# Designing a minibinder for 5-formyltetrahydrofolate cyclo-ligase

The target is 5-formyltetrahydrofolate cyclo-ligase, an enzyme of folate metabolism, from Ilumatobacter sp.; the sequence may cover just one domain.

Target sequence: MRVLRRSVADPVERSRAIVRQLRSMPDVQRADTVMAFTPVAGEPDVTELMVHGGVLPEHEPDPASVDVVIVPGLAFTPRGDRLGQGGGWYDRFLAGLRPDAVTIGVGFHEQVVDHLPVESHDIRLHHIVTA

The site comprises the target's V34–F37 strand and the loop after it, the helix around M50, the G53–P57 loop, and W89 and Y90. The binder has 87 residues and meets this surface with a short strand, loops and two helices.

Starting design: SPRRVDVPDPPLTDPNGAPLNPFILRKGGVPPAELRRRMLERLERHYPENQERYREFLRRRGVSEAEREELLREFREEYEERRRRLQ

This is the structural model for those sequences.
Amino acid sequence: MRVLRRSVADPVERSRAIVRQLRSMPDVQRADTVMAFTPVAGEPDVTELMVHGGVLPEHEPDPASVDVVIVPGLAFTPRGDRLGQGGGWYDRFLAGLRPDAVTIGVGFHEQVVDHLPVESHDIRLHHIVTA
Amino acid sequence: SPRRVDVPDPPLTDPNGAPLNPFILRKGGVPPAELRRRMLERLERHYPENQERYREFLRRRGVSEAEREELLREFREEYEERRRRLQ
């Protein structure tokens, strides 16, 4: 187990709990197109979401084609603020979503904090799912 | 409790914040086993460039040589773990 994984207790079972929560959400159940991610150390593993298959895009996905986007982060607030890794990729992707798309941050519960510094253009997520 | 952050940016994703292997869930997609195989191929294809971008990112941030070597080793270990999960 890598050092970062040793600092996260029970990551397999907690990742499964997160997947169960995601599957139970009406917005996820109704979605035709859900974008997710392959985790790195310290992130929940949500790859079990691919129950019925999917598509590996050849190019950067078009934000306008996505009904639900599931994103990782370093930290979240209960209000939907997210601290990312820098670089701004998710911030730009989220800004291109349709108004009816649903945004879900996923993380382990230790990643939820009371307050994060946010910039005026940061996108607040609709839901935060943790375990 | 808050996460400790002991480096300028936490080191274990693409320094640009992009997901290394995004996937889309939808009807008519390839079966999960084939999707995993394609994700593995993409991960392996992009790793050399991603490692080099991460090295340069750390250098520009002024991370010491000793810290850079440790972070690059962790980056490689994370890559190997992701490969194993996709196999």

All structures and binding outcomes here are computer predictions, not measurements. Each mutant is compared with the working design, the best so far, which stays unchanged unless a mutation is carried forward. Residues belong to the binder unless marked as the target's.

## 1. What does F23Y do?

Result: F23Y is predicted to be neutral. Tyrosine keeps this strand position's backbone hydrogen bond to target A36 and its contacts with target A36 and F37, but loses target T47 and M50. Retaining an aromatic ring may be enough here.

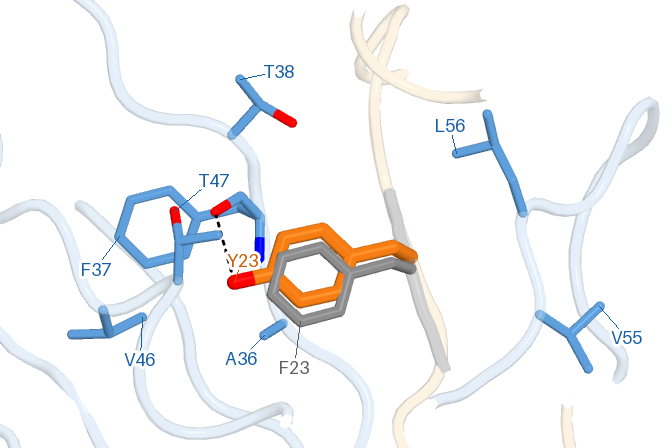
F23Y near target A36, F37 and T47, with the old side chain gray, the new one orange and target residues blue. Each close-up shows one of several predicted models, with close polar atoms joined by dashes; the description keeps to bonds found in a majority of the models.

## 2. How does A18K + R42I fare?

Result: The pair is predicted to impair binding. Loop residue A18 touches target W89, while R42, in the first helix, lies against target L56 and hydrogen-bonds to the target's P57 backbone. Isoleucine cannot make that bond, but the mutant has no reliable placement, and either change could be responsible.

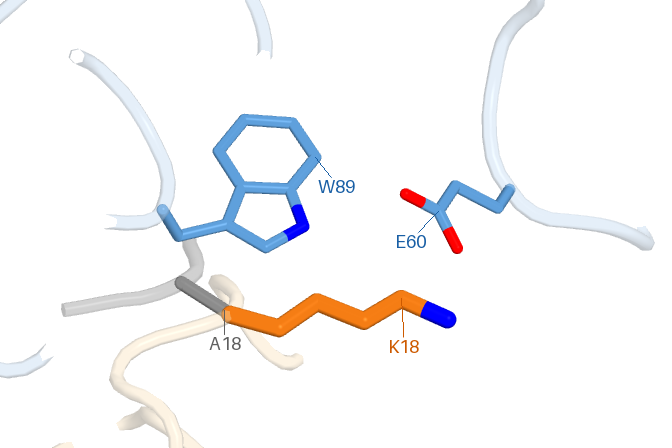
A18K beside target E60 and W89.

## 3. What is the effect of E74K?

Result: Predicted binding is weaker. E74, in the second helix, has no consistent target contact, yet reversing its charge leaves the binding mode uncertain. The contacts do not explain this.

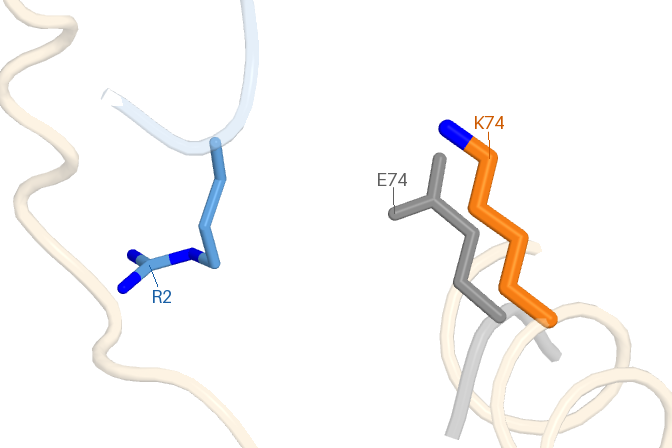
E74K with target R2.

## 4. What happens with L35I + R36A?

Result: This mutant is expected to reduce affinity and is not docked with confidence. In the first helix, L35 nestles among target M50, G54, V55 and L56, whereas R36 only grazes target T47. Isoleucine's earlier branch may fit that patch poorly, though neither mutation is tested alone.

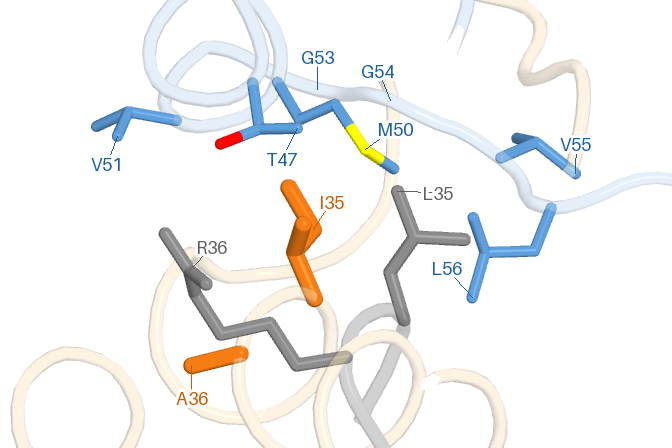
L35I + R36A near target T47, M50 and L56.

## 5. What about F23Q + I24V?

Result: The combination is predicted to be deleterious, and no dependable complex emerges. Besides F23's ring, the strand gives up part of I24, which contacts target M35, P57 and P61. Less nonpolar surface at adjacent positions is a plausible cause.

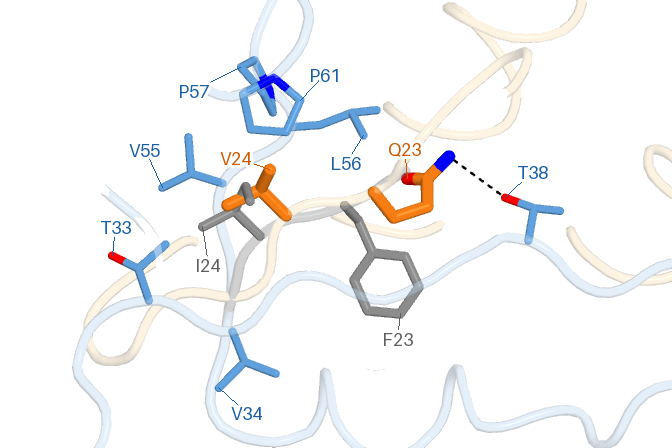
F23Q + I24V near target V34, V55, P57 and P61.

## 6. How does F23L + K27Q compare?

Result: Binding is predicted to weaken, with the binder's position unresolved. Loop residue K27 only skims target D32, while F23 is well embedded. Leucine may be a poor substitute for the flat ring, but the lost charge could also matter.

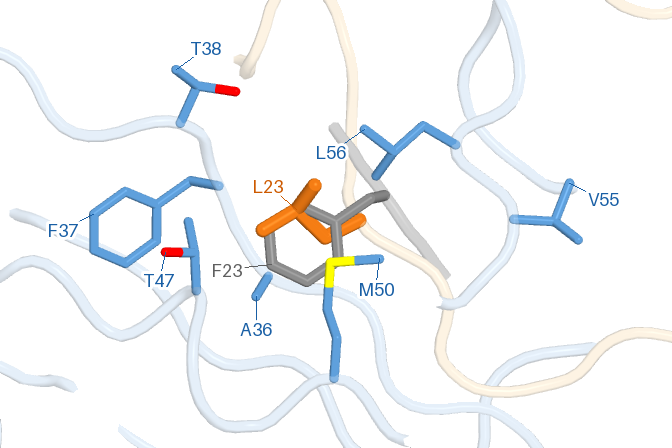
F23L among target A36, F37, T47 and M50.

## 7. What does R26V change?

Result: R26V is predicted to be damaging. Just beyond the strand, R26 makes only glancing contact with target D32, T33 and G53–V55. The valine mutant has no trustworthy placement, and such light contacts offer no clear reason.

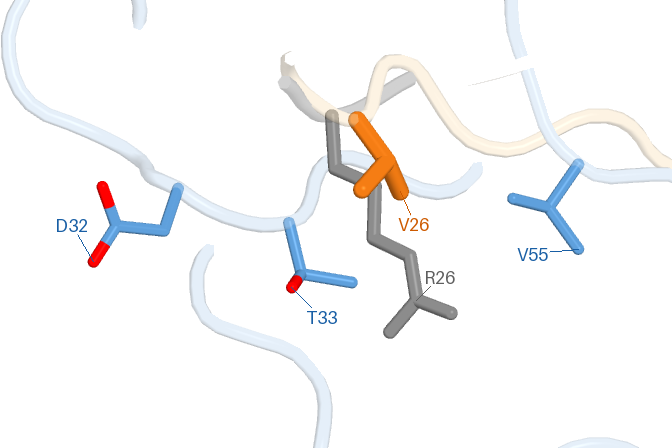
R26V beside target D32, T33 and V55.

## 8. What follows from R26W + R42Y?

Result: Affinity is expected to fall, and the model cannot settle on a binding mode. Two flexible, positive side chains become bulky aromatics. That may disturb the loop near target D32 or R42's bond to the target's P57 backbone.

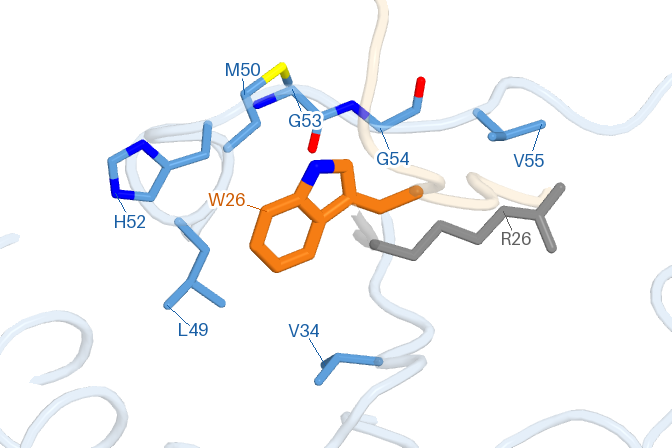
R26W, laid onto the earlier design's pose, near target V34, H52 and V55.

## 9. How does N16D + L25F perform?

Result: These mutations are predicted to impair binding and leave the docking uncertain. Loop residue N16 has no stable target contact. L25 hydrogen-bonds through its backbone to target V34 and fits among target V34, L49 and M50, where phenylalanine may be too large.

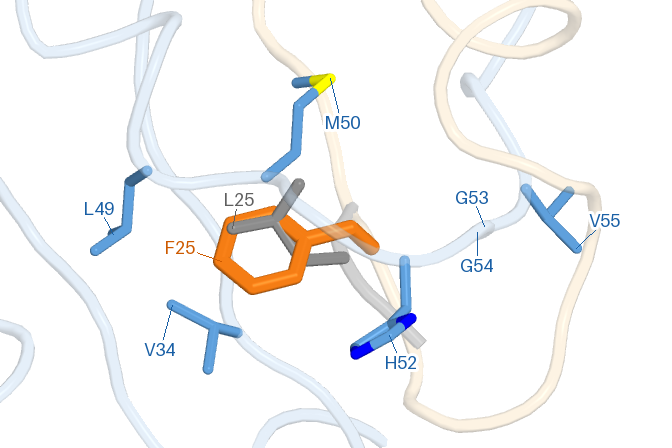
L25F among target V34, L49 and M50.

## 10. What does N21G + M39L do?

Result: Predicted binding is much stronger, and both mutations are carried forward. Loop residue G21 keeps the backbone hydrogen bonds to target T38 while shedding asparagine's packing against it. In the first helix, L39 retains target T38 and L56 but leaves target M50.

The binder shifts: P22 reaches target M35 and W89, and F23 reaches target T38. Meanwhile, A18 and P19 loosen from target W89 and Y90 respectively, and R85 loses its salt bridge to target D45. Trimming side chains around target T38 may let the strand seat better, though neither mutation can be credited alone.

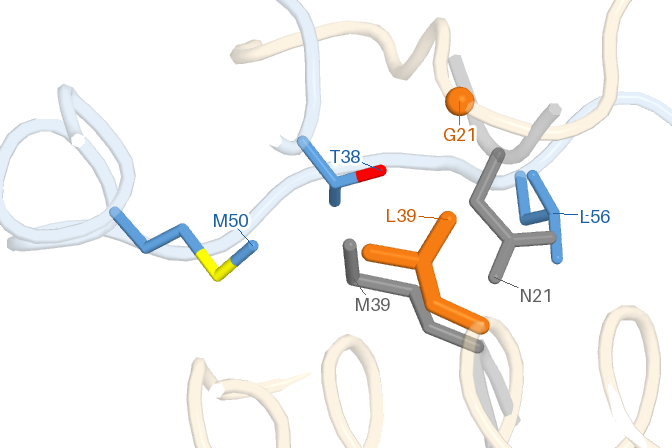
N21G + M39L around target T38, M50 and L56.

## 11. What is the effect of V30Y + P32L?

Result: The pair is predicted to be strongly deleterious, yielding no credible complex. Loop residue V30 shares a backbone hydrogen bond with target G54, and P32 rests against target M50, V51 and G53. Losing proline's rigidity in the first helix, or adding bulk, may upset this corner.

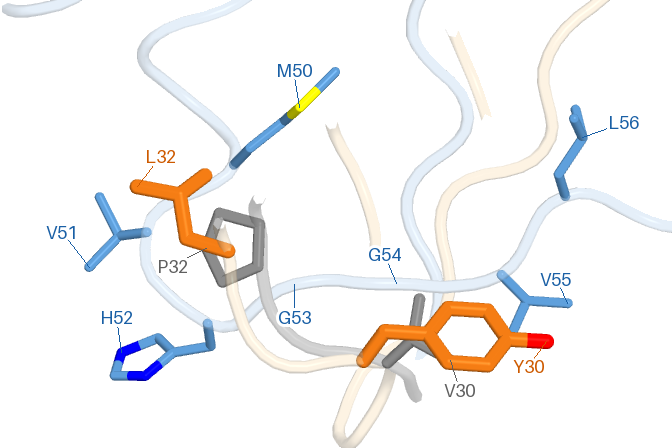
V30Y + P32L, laid onto the earlier design's pose, near target M50, V51 and G54.

## 12. What happens with A18M?

Result: A18M is expected to enhance affinity and joins the working design. Alanine now only brushes target E60 and W89, whereas methionine lies against target P57, H59 and E60. Its long, flexible, nonpolar side chain probably bridges a gap that alanine cannot.

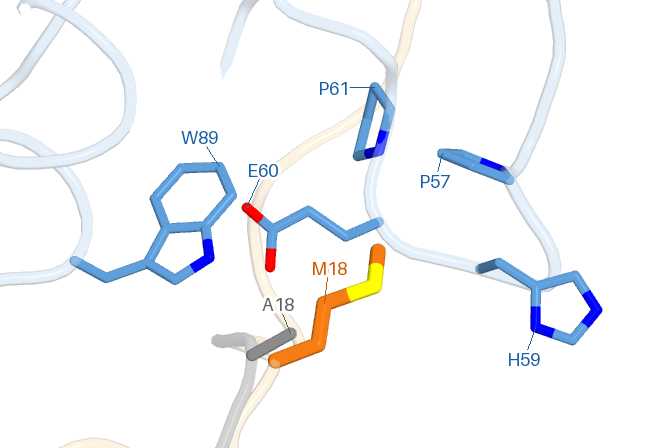
A18M near target P57, H59, E60 and W89.

## 13. How does F23Y + L25F fare?

Result: Predicted binding is far weaker. The strand loses its backbone hydrogen bonds to target A36 and V34, and both rings make only faint contact. Since F23Y alone is neutral in the starting design, suspicion falls on L25F, although the background has changed.

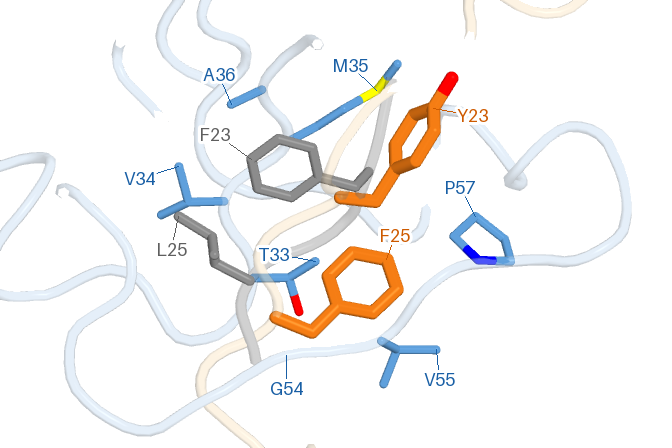
F23Y + L25F along target V34, M35 and A36.

## 14. What about L25N + E77Q?

Result: This mutant is predicted to be deleterious. N25 keeps the backbone bond to target V34 and adds a hydrogen bond to the target's L49 backbone, but gives up leucine's nonpolar packing, probably a poor trade. Position 77, in the second helix, has no lasting contact before or after.

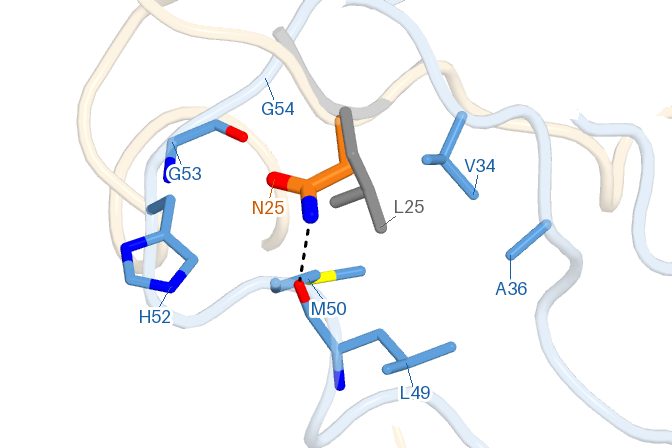
L25N among target V34, L49 and M50.

## 15. What does G29F change?

Result: A large drop in affinity is expected, with no reliable docking. G29 passes lightly over target G54 and V55. The loop may need glycine's backbone freedom, or simply lack room for a ring.

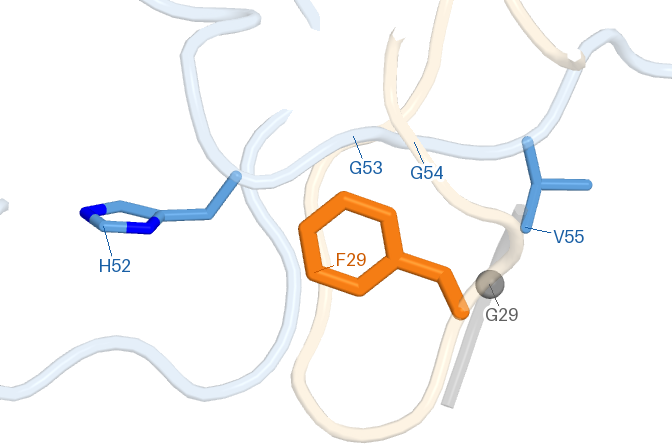
G29F beside target G54 and V55.

## 16. How does P22A + V30H compare?

Result: The pair is predicted to be beneficial, and both mutations are kept. In the strand, A22 gives up proline's contacts with target M35 and W89, while H30 preserves the backbone bond to target G54. M18 trades target H59 and E60 for target W89, P19 regains target Y90, and L25 leaves target M50. Removing proline may let the preceding loop settle against the aromatics, but V30H could contribute too.

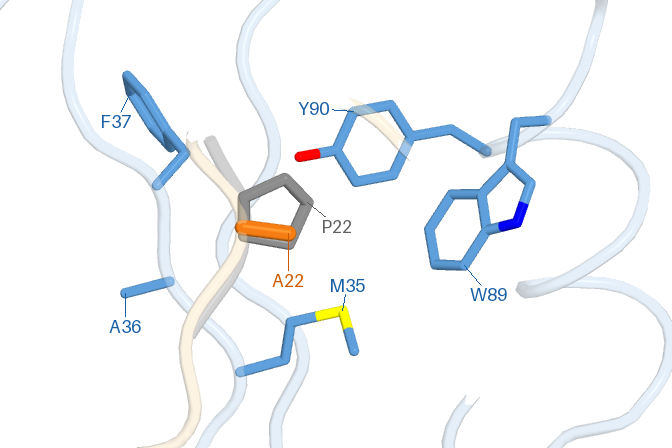
P22A near target M35, W89 and Y90.

## 17. What follows from L25E + R42E?

Result: Binding is predicted to weaken. E25 exchanges packing against target V34 and L49 for target M50 and H52, and hydrogen-bonds to the target's V51–G53 backbone. E42 still touches target L56 but loses the bond to target P57. The new bonds may not repay that loss and the cost of placing a charge in a nonpolar patch.

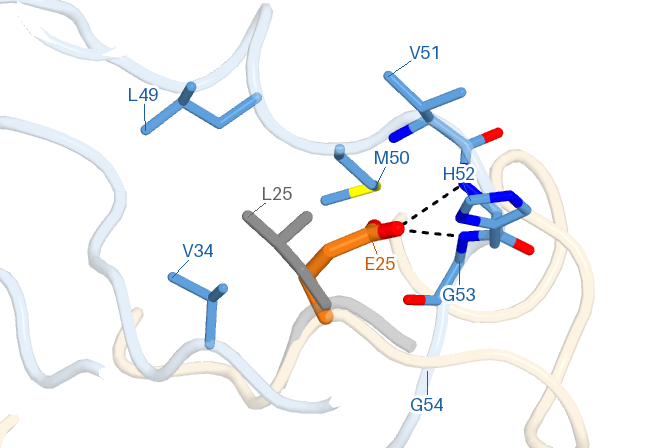
L25E near target V34, L49 and V51–G53.

## 18. How does A22G + F23W perform?

Result: The changes are predicted to be tolerated, without gain, and are not kept. Position 22 remains in marginal contact. W23 holds target A36, F37 and M50, swaps target T38 for target L49 and adds a hydrogen bond to the target's F37 backbone. Elsewhere, M18 leaves target W89, so gains and losses may cancel.

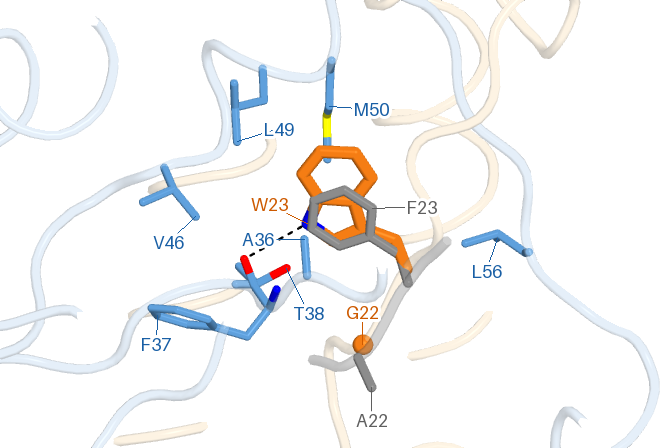
A22G + F23W near target A36, F37, L49 and M50.

## 19. What does I24L + L35R do?

Result: The pair is predicted to impair binding severely, leaving no convincing complex. I24 lies against target M35, V55 and P57, and leucine alters its shape. Arginine brings a charge into L35's nonpolar seat between target M50 and L56. Either could be disruptive.

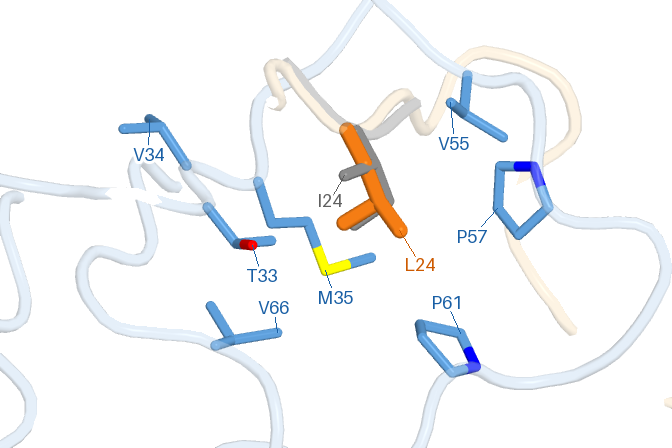
I24L among target M35, V55 and P57.

## What does this target want from a binder?

The best design carries A18M + N21G + P22A + V30H + M39L. Its interface is modelled with confidence, and its predicted binding is much stronger than the starting design's.

Final design: SPRRVDVPDPPLTDPNGMPLGAFILRKGGHPPAELRRRLLERLERHYPENQERYREFLRRRGVSEAEREELLREFREEYEERRRRLQ

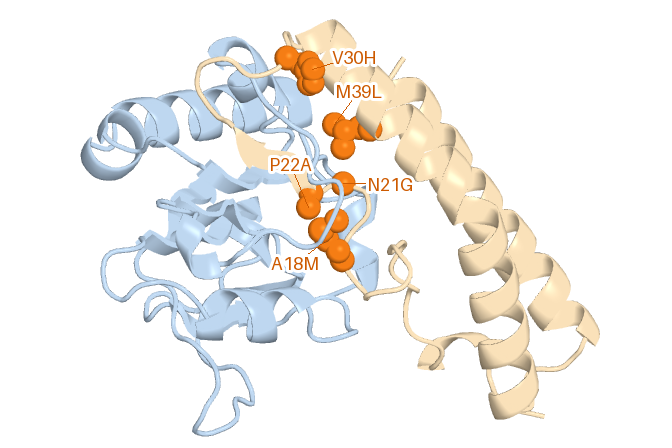
The whole final complex, with the target pale blue, the binder pale orange and side chains that differ from the start as orange spheres.

The predictions favor a chain of backbone hydrogen bonds: G21, F23, I24, L25, R26 and H30 pair with target T38, A36, V55, V34, G53 and G54 respectively. Around these, they favor an aromatic at 23, isoleucine at 24 and leucine at 25, with P32, L35 and L39 covering the target's M50–L56 region and R42 bonding to its P57 backbone. Methionine at 18 reaches target P57 and W89, beside P19 on target W89 and Y90. G21 with L39, and A22 with H30, are supported only as pairs.

The predictions argue against phenylalanine at 29, valine at 26 and lysine at 74. Less certainly, because these changes come in pairs, they disfavor non-aromatic residues at 23, bulky or polar ones at 25, and replacing I24, P32, L35 or R42.